A phenylalanine on a loop, beside a strand whose backbone is open to pairing, marks this site on D-aminoacyl-tRNA deacylase from Shewanella sp. The binder is a 65-residue miniprotein. All structures and outcomes here are computed predictions, plausible but untested by experiment.

Target sequence: MIALIQRVSRASVVVDNQTIGAIDKGLLVLLGVEREDNREKMEKLATKVMSYRVFSDENGKMNLNLTQAGGSLLVVSQFTLAADTGRGLRPSFSGAGTPEQALGLYEEFVAFCRAQGVTTETGQFGADMKVELVNDGPVTFNLQV

Starting binder: EEKLGSITFKPSDKRPVVIEAYKDGKDYYYIKFYYRKKGEPFKLVKKEKVDSKELIKLLIKAFNQ

Predicted starting complex, target first:
Amino acid sequence: MIALIQRVSRASVVVDNQTIGAIDKGLLVLLGVEREDNREKMEKLATKVMSYRVFSDENGKMNLNLTQAGGSLLVVSQFTLAADTGRGLRPSFSGAGTPEQALGLYEEFVAFCRAQGVTTETGQFGADMKVELVNDGPVTFNLQV
Amino acid sequence: EEKLGSITFKPSDKRPVVIEAYKDGKDYYYIKFYYRKKGEPFKLVKKEKVDSKELIKLLIKAFNQ
Repeated sequence: MIALIQRVSRASVVVDNQTIGAIDKGLLVLLGVEREDNREKMEKLATKVMSYRVFSDENGKMNLNLTQAGGSLLVVSQFTLAADTGRGLRPSFSGAGTPEQALGLYEEFVAFCRAQGVTTETGQFGADMKVELVNDGPVTFNLQV
Repeated sequence: EEKLGSITFKPSDKRPVVIEAYKDGKDYYYIKFYYRKKGEPFKLVKKEKVDSKELIKLLIKAFNQ
């Protein structure tokens, strides 16, 4: 499972000219679900995202994680992040899970983050999404499990 | 060719980037990556079977442009 994280001072998802999810300070998370992903990998990745030290402390050093910084998550499914990891040479799926598997684990990822007490906003799976953001940094990391 | 969805990234002071996801036939996923210079229409930059590493590089570049 893959999470491309972007530190933001705010971000939103617009679908059909309606804002459907928005956060202030936090992380924009583009979530890619791979074929072999399961609940255990989902929980491990979500924990990694929330624990990753990418927020500045009082001395300007990136020593704080999301929860220590009081940040929120905006989680957007990017199905193609898991497409073709360079493994398959045959007419088969790349590393991506099916849309149904991706939706299921995407919803579980969001629910898990919320269960940890993190404000978690979402996009709309499979929609044409406009993601608006104010970069904070920028600070960008690719996290995988 | 079936469109699976799209994301338009609009950083507050950066040029927007569009990523469209497609399924081609039974087993292939690929992207169309679009970029726009200020005052120009969106231009298709890349259409290929996507290596996730290359997509991540493109996204990082788009976020940090």

At the outset, the binder's first strand pairs with the target's M129 to L133, and its helix lies against the target's L4, L30 and L81. Binder L4 and Y29 meet that phenylalanine, target F79. Each variant is compared with the working design, the best so far.

## Position 51

Q: What does D51V do in the loop before the binder's helix?

A: It is predicted to weaken binding sharply. D51 only grazes target A83 and D84, yet the variant has no reliable placement. Aspartate often caps the start of a helix, so the cost may lie within the binder.

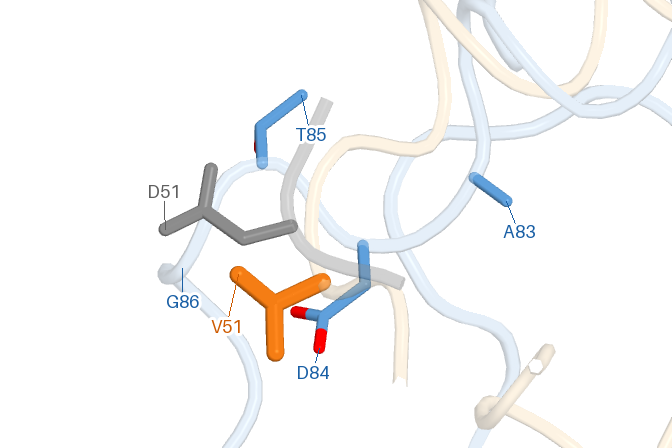
D51V overlaid on the earlier pose near target A83 and D84, with the old side chain gray, the new one orange and target residues blue. Dashes in these pictures mark polar contacts in a single prediction; only those that persist from model to model count as bonds in the text.

## Positions 19 and 52

Q: How do I19E and S52E fare together?

A: The modelled interface deteriorates badly. Binder I19 brushes target Q78, and binder S52 has a backbone hydrogen bond with target A83. The variant cannot be placed with confidence. The added charges may be hard to accommodate, but their effects are not separable.

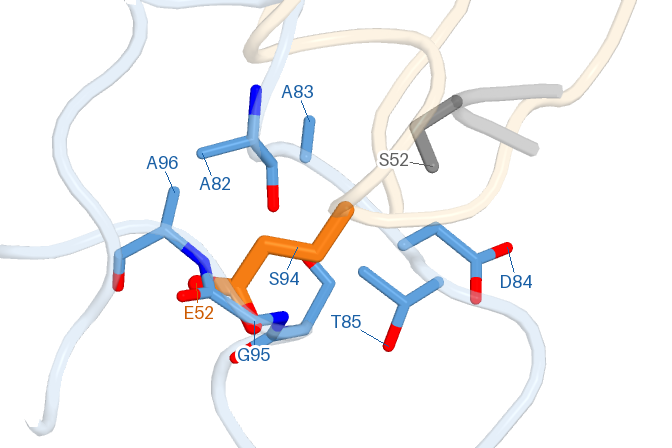
S52E overlaid on the earlier pose near target A82, A83 and D84.

## Position 4

Q: What follows from L4I in the binder's opening loop?

A: Binding is predicted to diminish. The leucine rests on target F79, while the isoleucine variant finds no dependable pose. Both are hydrophobic, so branching next to the backbone may be a poorer fit.

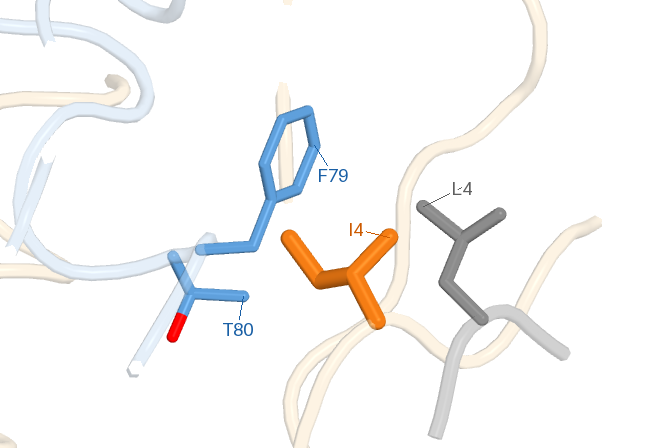
L4I overlaid on the earlier pose beside target F79 and T80.

## Position 52

Q: What about S52Q at the start of the helix?

A: It is predicted to be neutral and is not kept. The backbone bond to target A83 gives way to glutamine touching target I2 and hydrogen-bonding to the backbone of target L81, apparently an even trade.

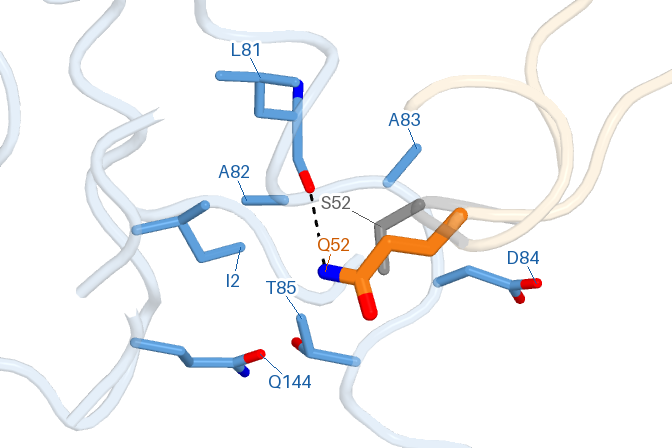
S52Q with target I2, L81 and A83.

## Position 56

Q: How does the helix respond to I56E?

A: The mutation is predicted to be strongly deleterious. Binder I56 lies against target N142, and with glutamate the pose becomes uncertain. A charge probably suits this largely hydrophobic helix face poorly.

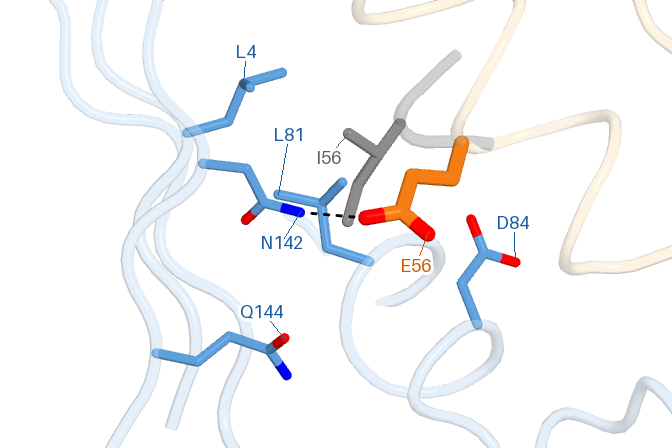
I56E among target L4, L81 and N142.

## Positions 5 and 64

Q: What comes of G5V with N64F?

A: The pair is far inferior by the score. Binder G5 skims target G126 to D128, and binder N64 touches target P138. No trustworthy pose remains. Either larger side chain could crowd its neighbors.

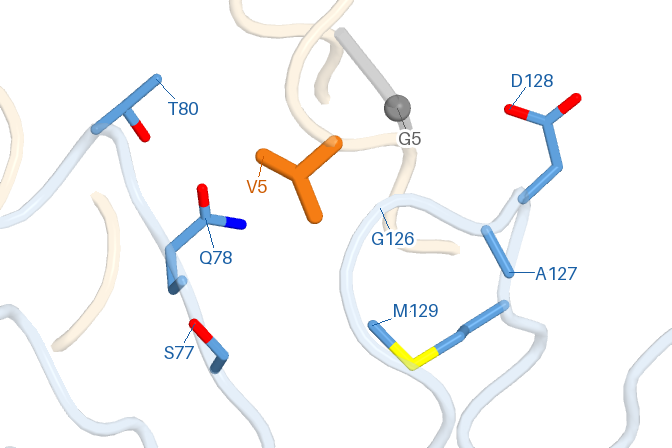
G5V overlaid on the earlier pose near target G126, A127 and D128.

## Positions 19 and 29

Q: What happens with I19V and Y29M in the binder's sheet?

A: They are predicted to weaken binding greatly, leaving no settled pose. Binder I19 hardly reaches target Q78, whereas binder Y29 lies against target F79 and F93. Losing that aromatic contact is a plausible cause, though it is not tested alone.

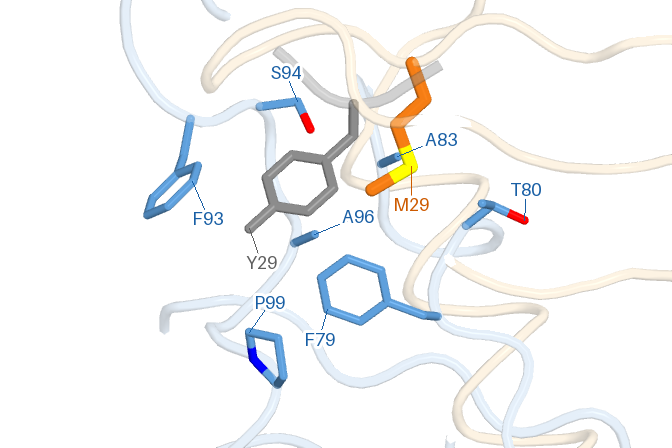
Y29M overlaid on the earlier pose with target F79 and F93.

## Positions 8 and 10

Q: How does the first strand take T8R and K10S?

A: The modelled interface deteriorates severely, and its arrangement is uncertain. Both original residues pair with the target backbone. Serine removes a positive charge near target K130, but arginine adds one where binder T8 touches that lysine. Replacing threonine may also loosen the strand.

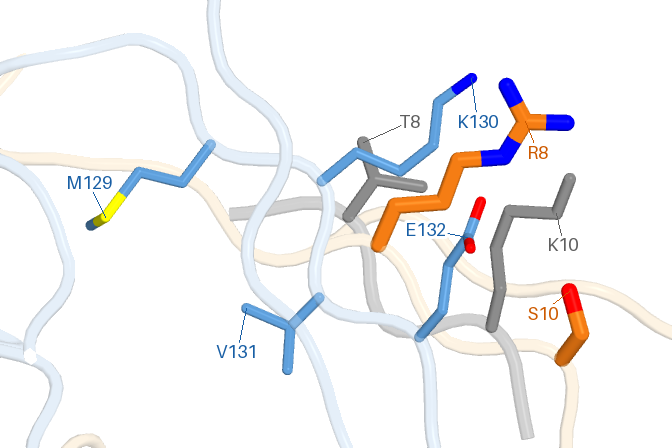
T8R and K10S overlaid on the earlier pose along target M129 to E132.

## Positions 11 and 19

Q: What is the effect of P11I with I19V?

A: They are predicted to strengthen binding, and both enter the working design. Binder I11 touches target L133 as proline did, binder V19 has no lasting target contact, and binder F63 gains target L30. Isoleucine suits a strand better than proline, which may help, but neither mutation is isolated.

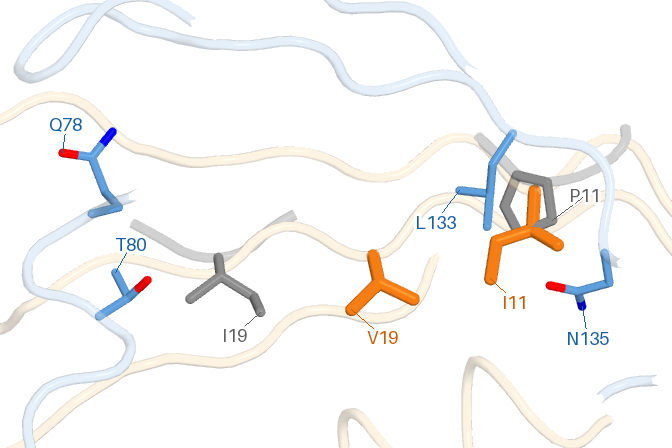
P11I and I19V with target Q78, L133 and N135.

## Position 12

Q: What does S12F do at the end of the first strand?

A: It is predicted to boost binding and is carried forward. Binder F12 keeps serine's backbone bond to target L133, adds one to N135, and lies across E132, L133 and V134. Longer pairing and a larger nonpolar surface probably account for the gain.

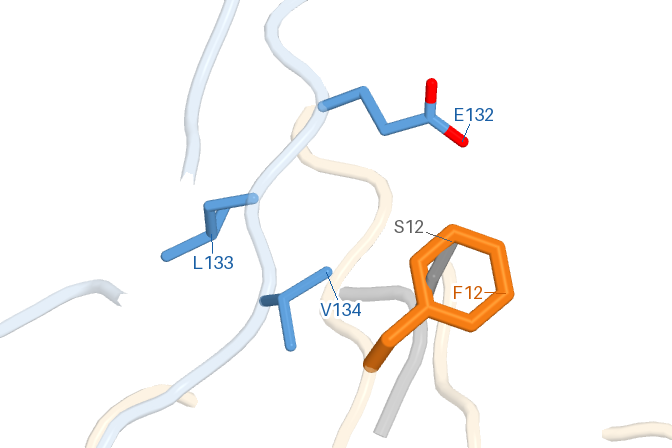
S12F with target E132, L133 and V134.

## Positions 4 and 60

Q: How do L4Y and I60S fare together?

A: The variant is superior by the score and becomes the working design. Binder Y4 retains target F79, reaches P99 and hydrogen-bonds to T80. Binder I60 rests on target L4 and N142, while serine only skims L4 and T140. Binder N64 gains a backbone bond to target T140. Tyrosine's ring and hydroxyl offer an explanation, although S60 may contribute.

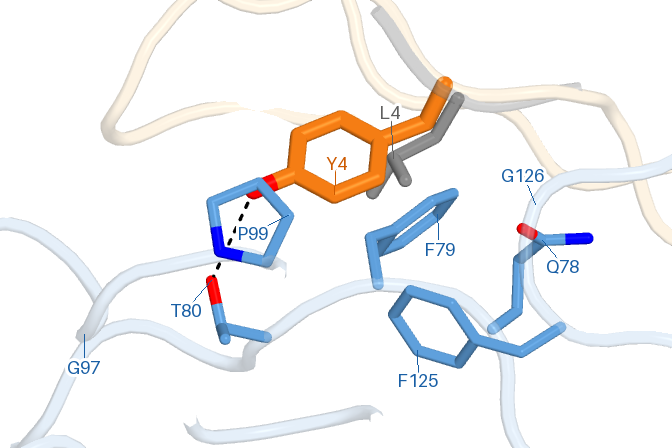
L4Y with target F79, T80 and P99.

## Position 27

Q: What follows from D27Q in a binder loop?

A: It is predicted to diminish binding considerably. Aspartate lightly touches the target around A82, P91 and G95, whereas glutamine makes no stable contact. The pose shifts, and binder I7 and F9 lose target V76 and L28, respectively. Aspartate may help shape its loop.

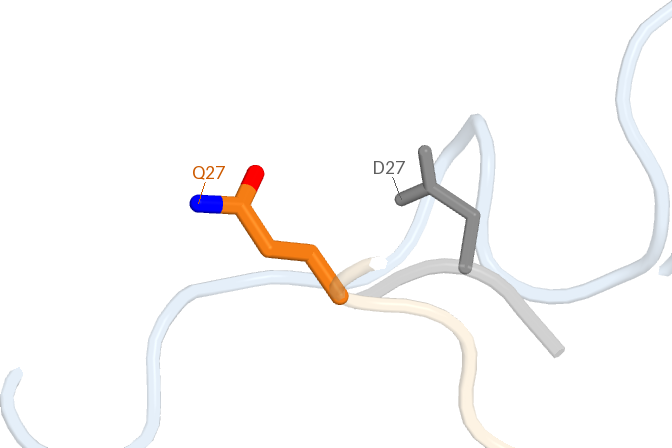
D27Q with the old binder overlaid on the new pose and no target residue near enough to draw.

## Positions 12 and 13

Q: What about F12M with D13S?

A: The pair is predicted to be neutral and is not adopted. Binder M12 preserves the backbone pairing and contact with target V134. Binder S13 still touches target N135 without aspartate's hydrogen bond, suggesting that bond is dispensable.

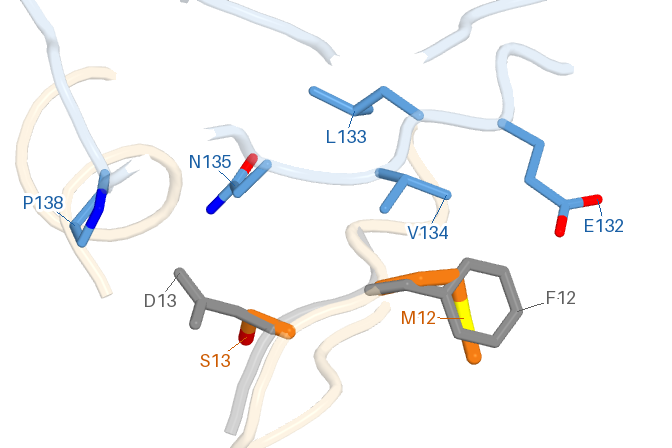
F12M and D13S along target E132 to N135.

## Position 30

Q: How does the third strand respond to Y30D?

A: The mutation is predicted to be highly deleterious. Neither residue holds a target contact, though binder N64 loses its bond to target T140. Aspartate favors strands poorly and may unsettle the binder's fold.

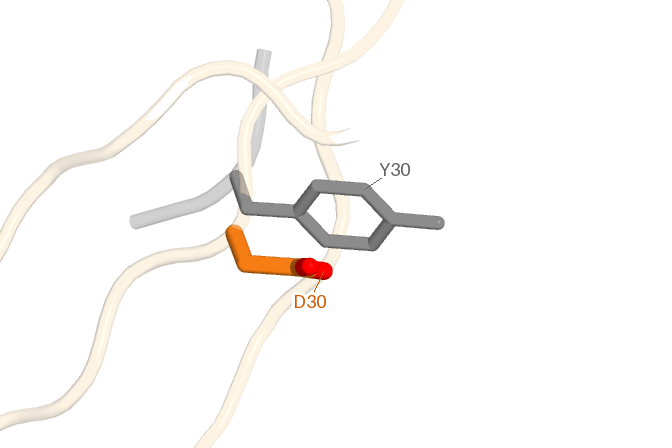
Y30D, with no target residue near enough to draw.

## Positions 4 and 30

Q: What comes of Y4L combined with Y30D?

A: The variant is far inferior by the score. Leucine gives up tyrosine's contacts with target F79, T80 and P99 and merely brushes D128. Position 30 stays off the interface. Since Y30D is very costly alone, leucine's share is unclear.

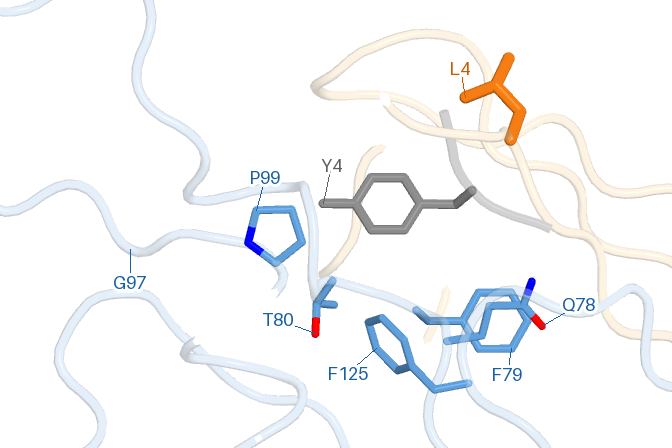
Y4L with target F79, T80 and P99.

## Position 12

Q: What does F12M do alone?

A: It is predicted to leave binding about the same, and phenylalanine stays. Methionine keeps the same backbone bonds and covers target E132, L133 and V134. Nonpolar bulk, aromatic or otherwise, seems sufficient.

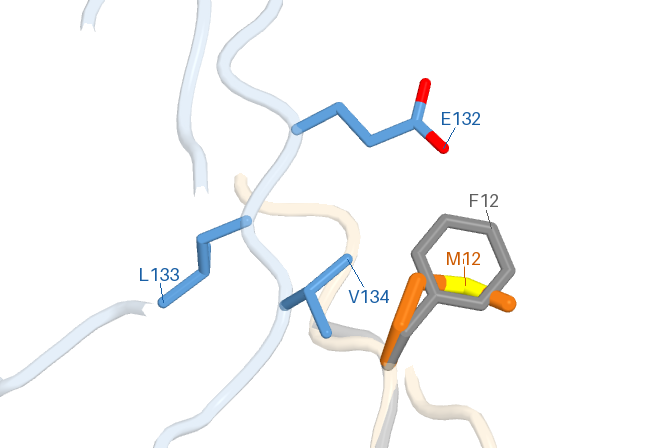
F12M with target E132, L133 and V134.

## Positions 4 and 34

Q: What happens with Y4L and Y34F?

A: The modelled interface deteriorates markedly. Leucine only grazes target F79 and G126, losing T80 and P99, and binder K23 also loses F79. Position 34 has no steady target contact either way. This points toward Y4 mattering, though Y34F could affect the fold.

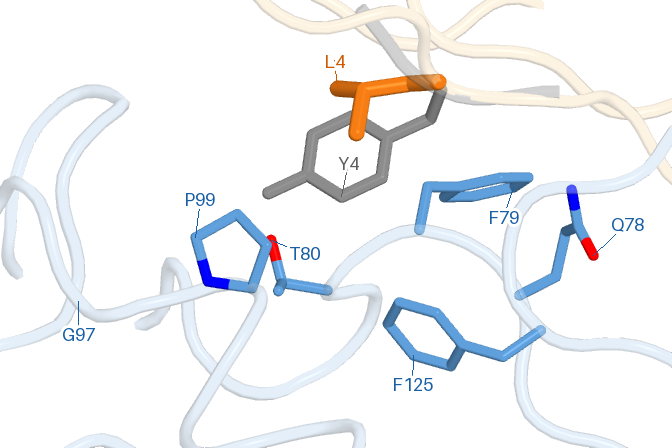
Y4L beside target F79, T80 and P99.

## What the target wants

The best design carries L4Y, P11I, S12F, I19V and I60S. It is predicted to bind far better than the start, with a confidently modelled interface.

Final binder: EEKYGSITFKIFDKRPVVVEAYKDGKDYYYIKFYYRKKGEPFKLVKKEKVDSKELIKLLSKAFNQ

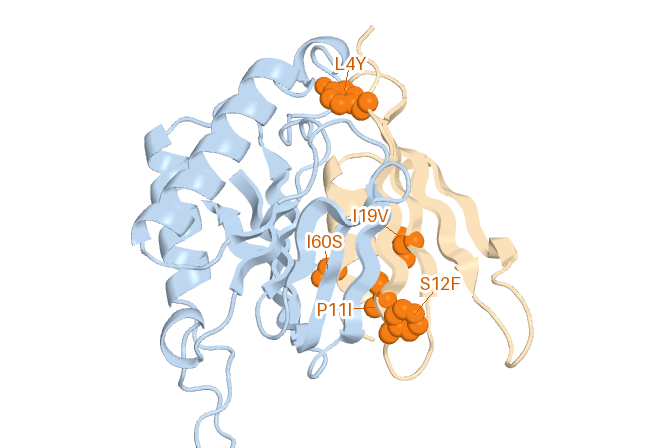
The final complex, with the target pale blue, the binder pale orange and side chains that differ from the start as orange spheres.

The predictions favor a binder strand, positions 6 to 12, paired with target M129 to N135. Hydrophobic I7, F9 and I11 on the binder cover target V76, L28, L30, V131 and L133, and position 12 suits phenylalanine or methionine. Around target F79, the favored arrangement has tyrosines at binder positions 4 and 29, each joining ring contact to a hydrogen bond with T80. On the helix, binder I56 meets target L81 and binder F63 meets target L4, Q6 and T140, while position 52 accepts serine or glutamine.

The predictions disfavor isoleucine at binder position 4, glutamate at 56 and, less certainly because they come in pairs, bulk at 5 or 64 and T8R with K10S. They also favor keeping binder D27, Y30 and D51, which touch the target little or not at all but may hold the binder in shape.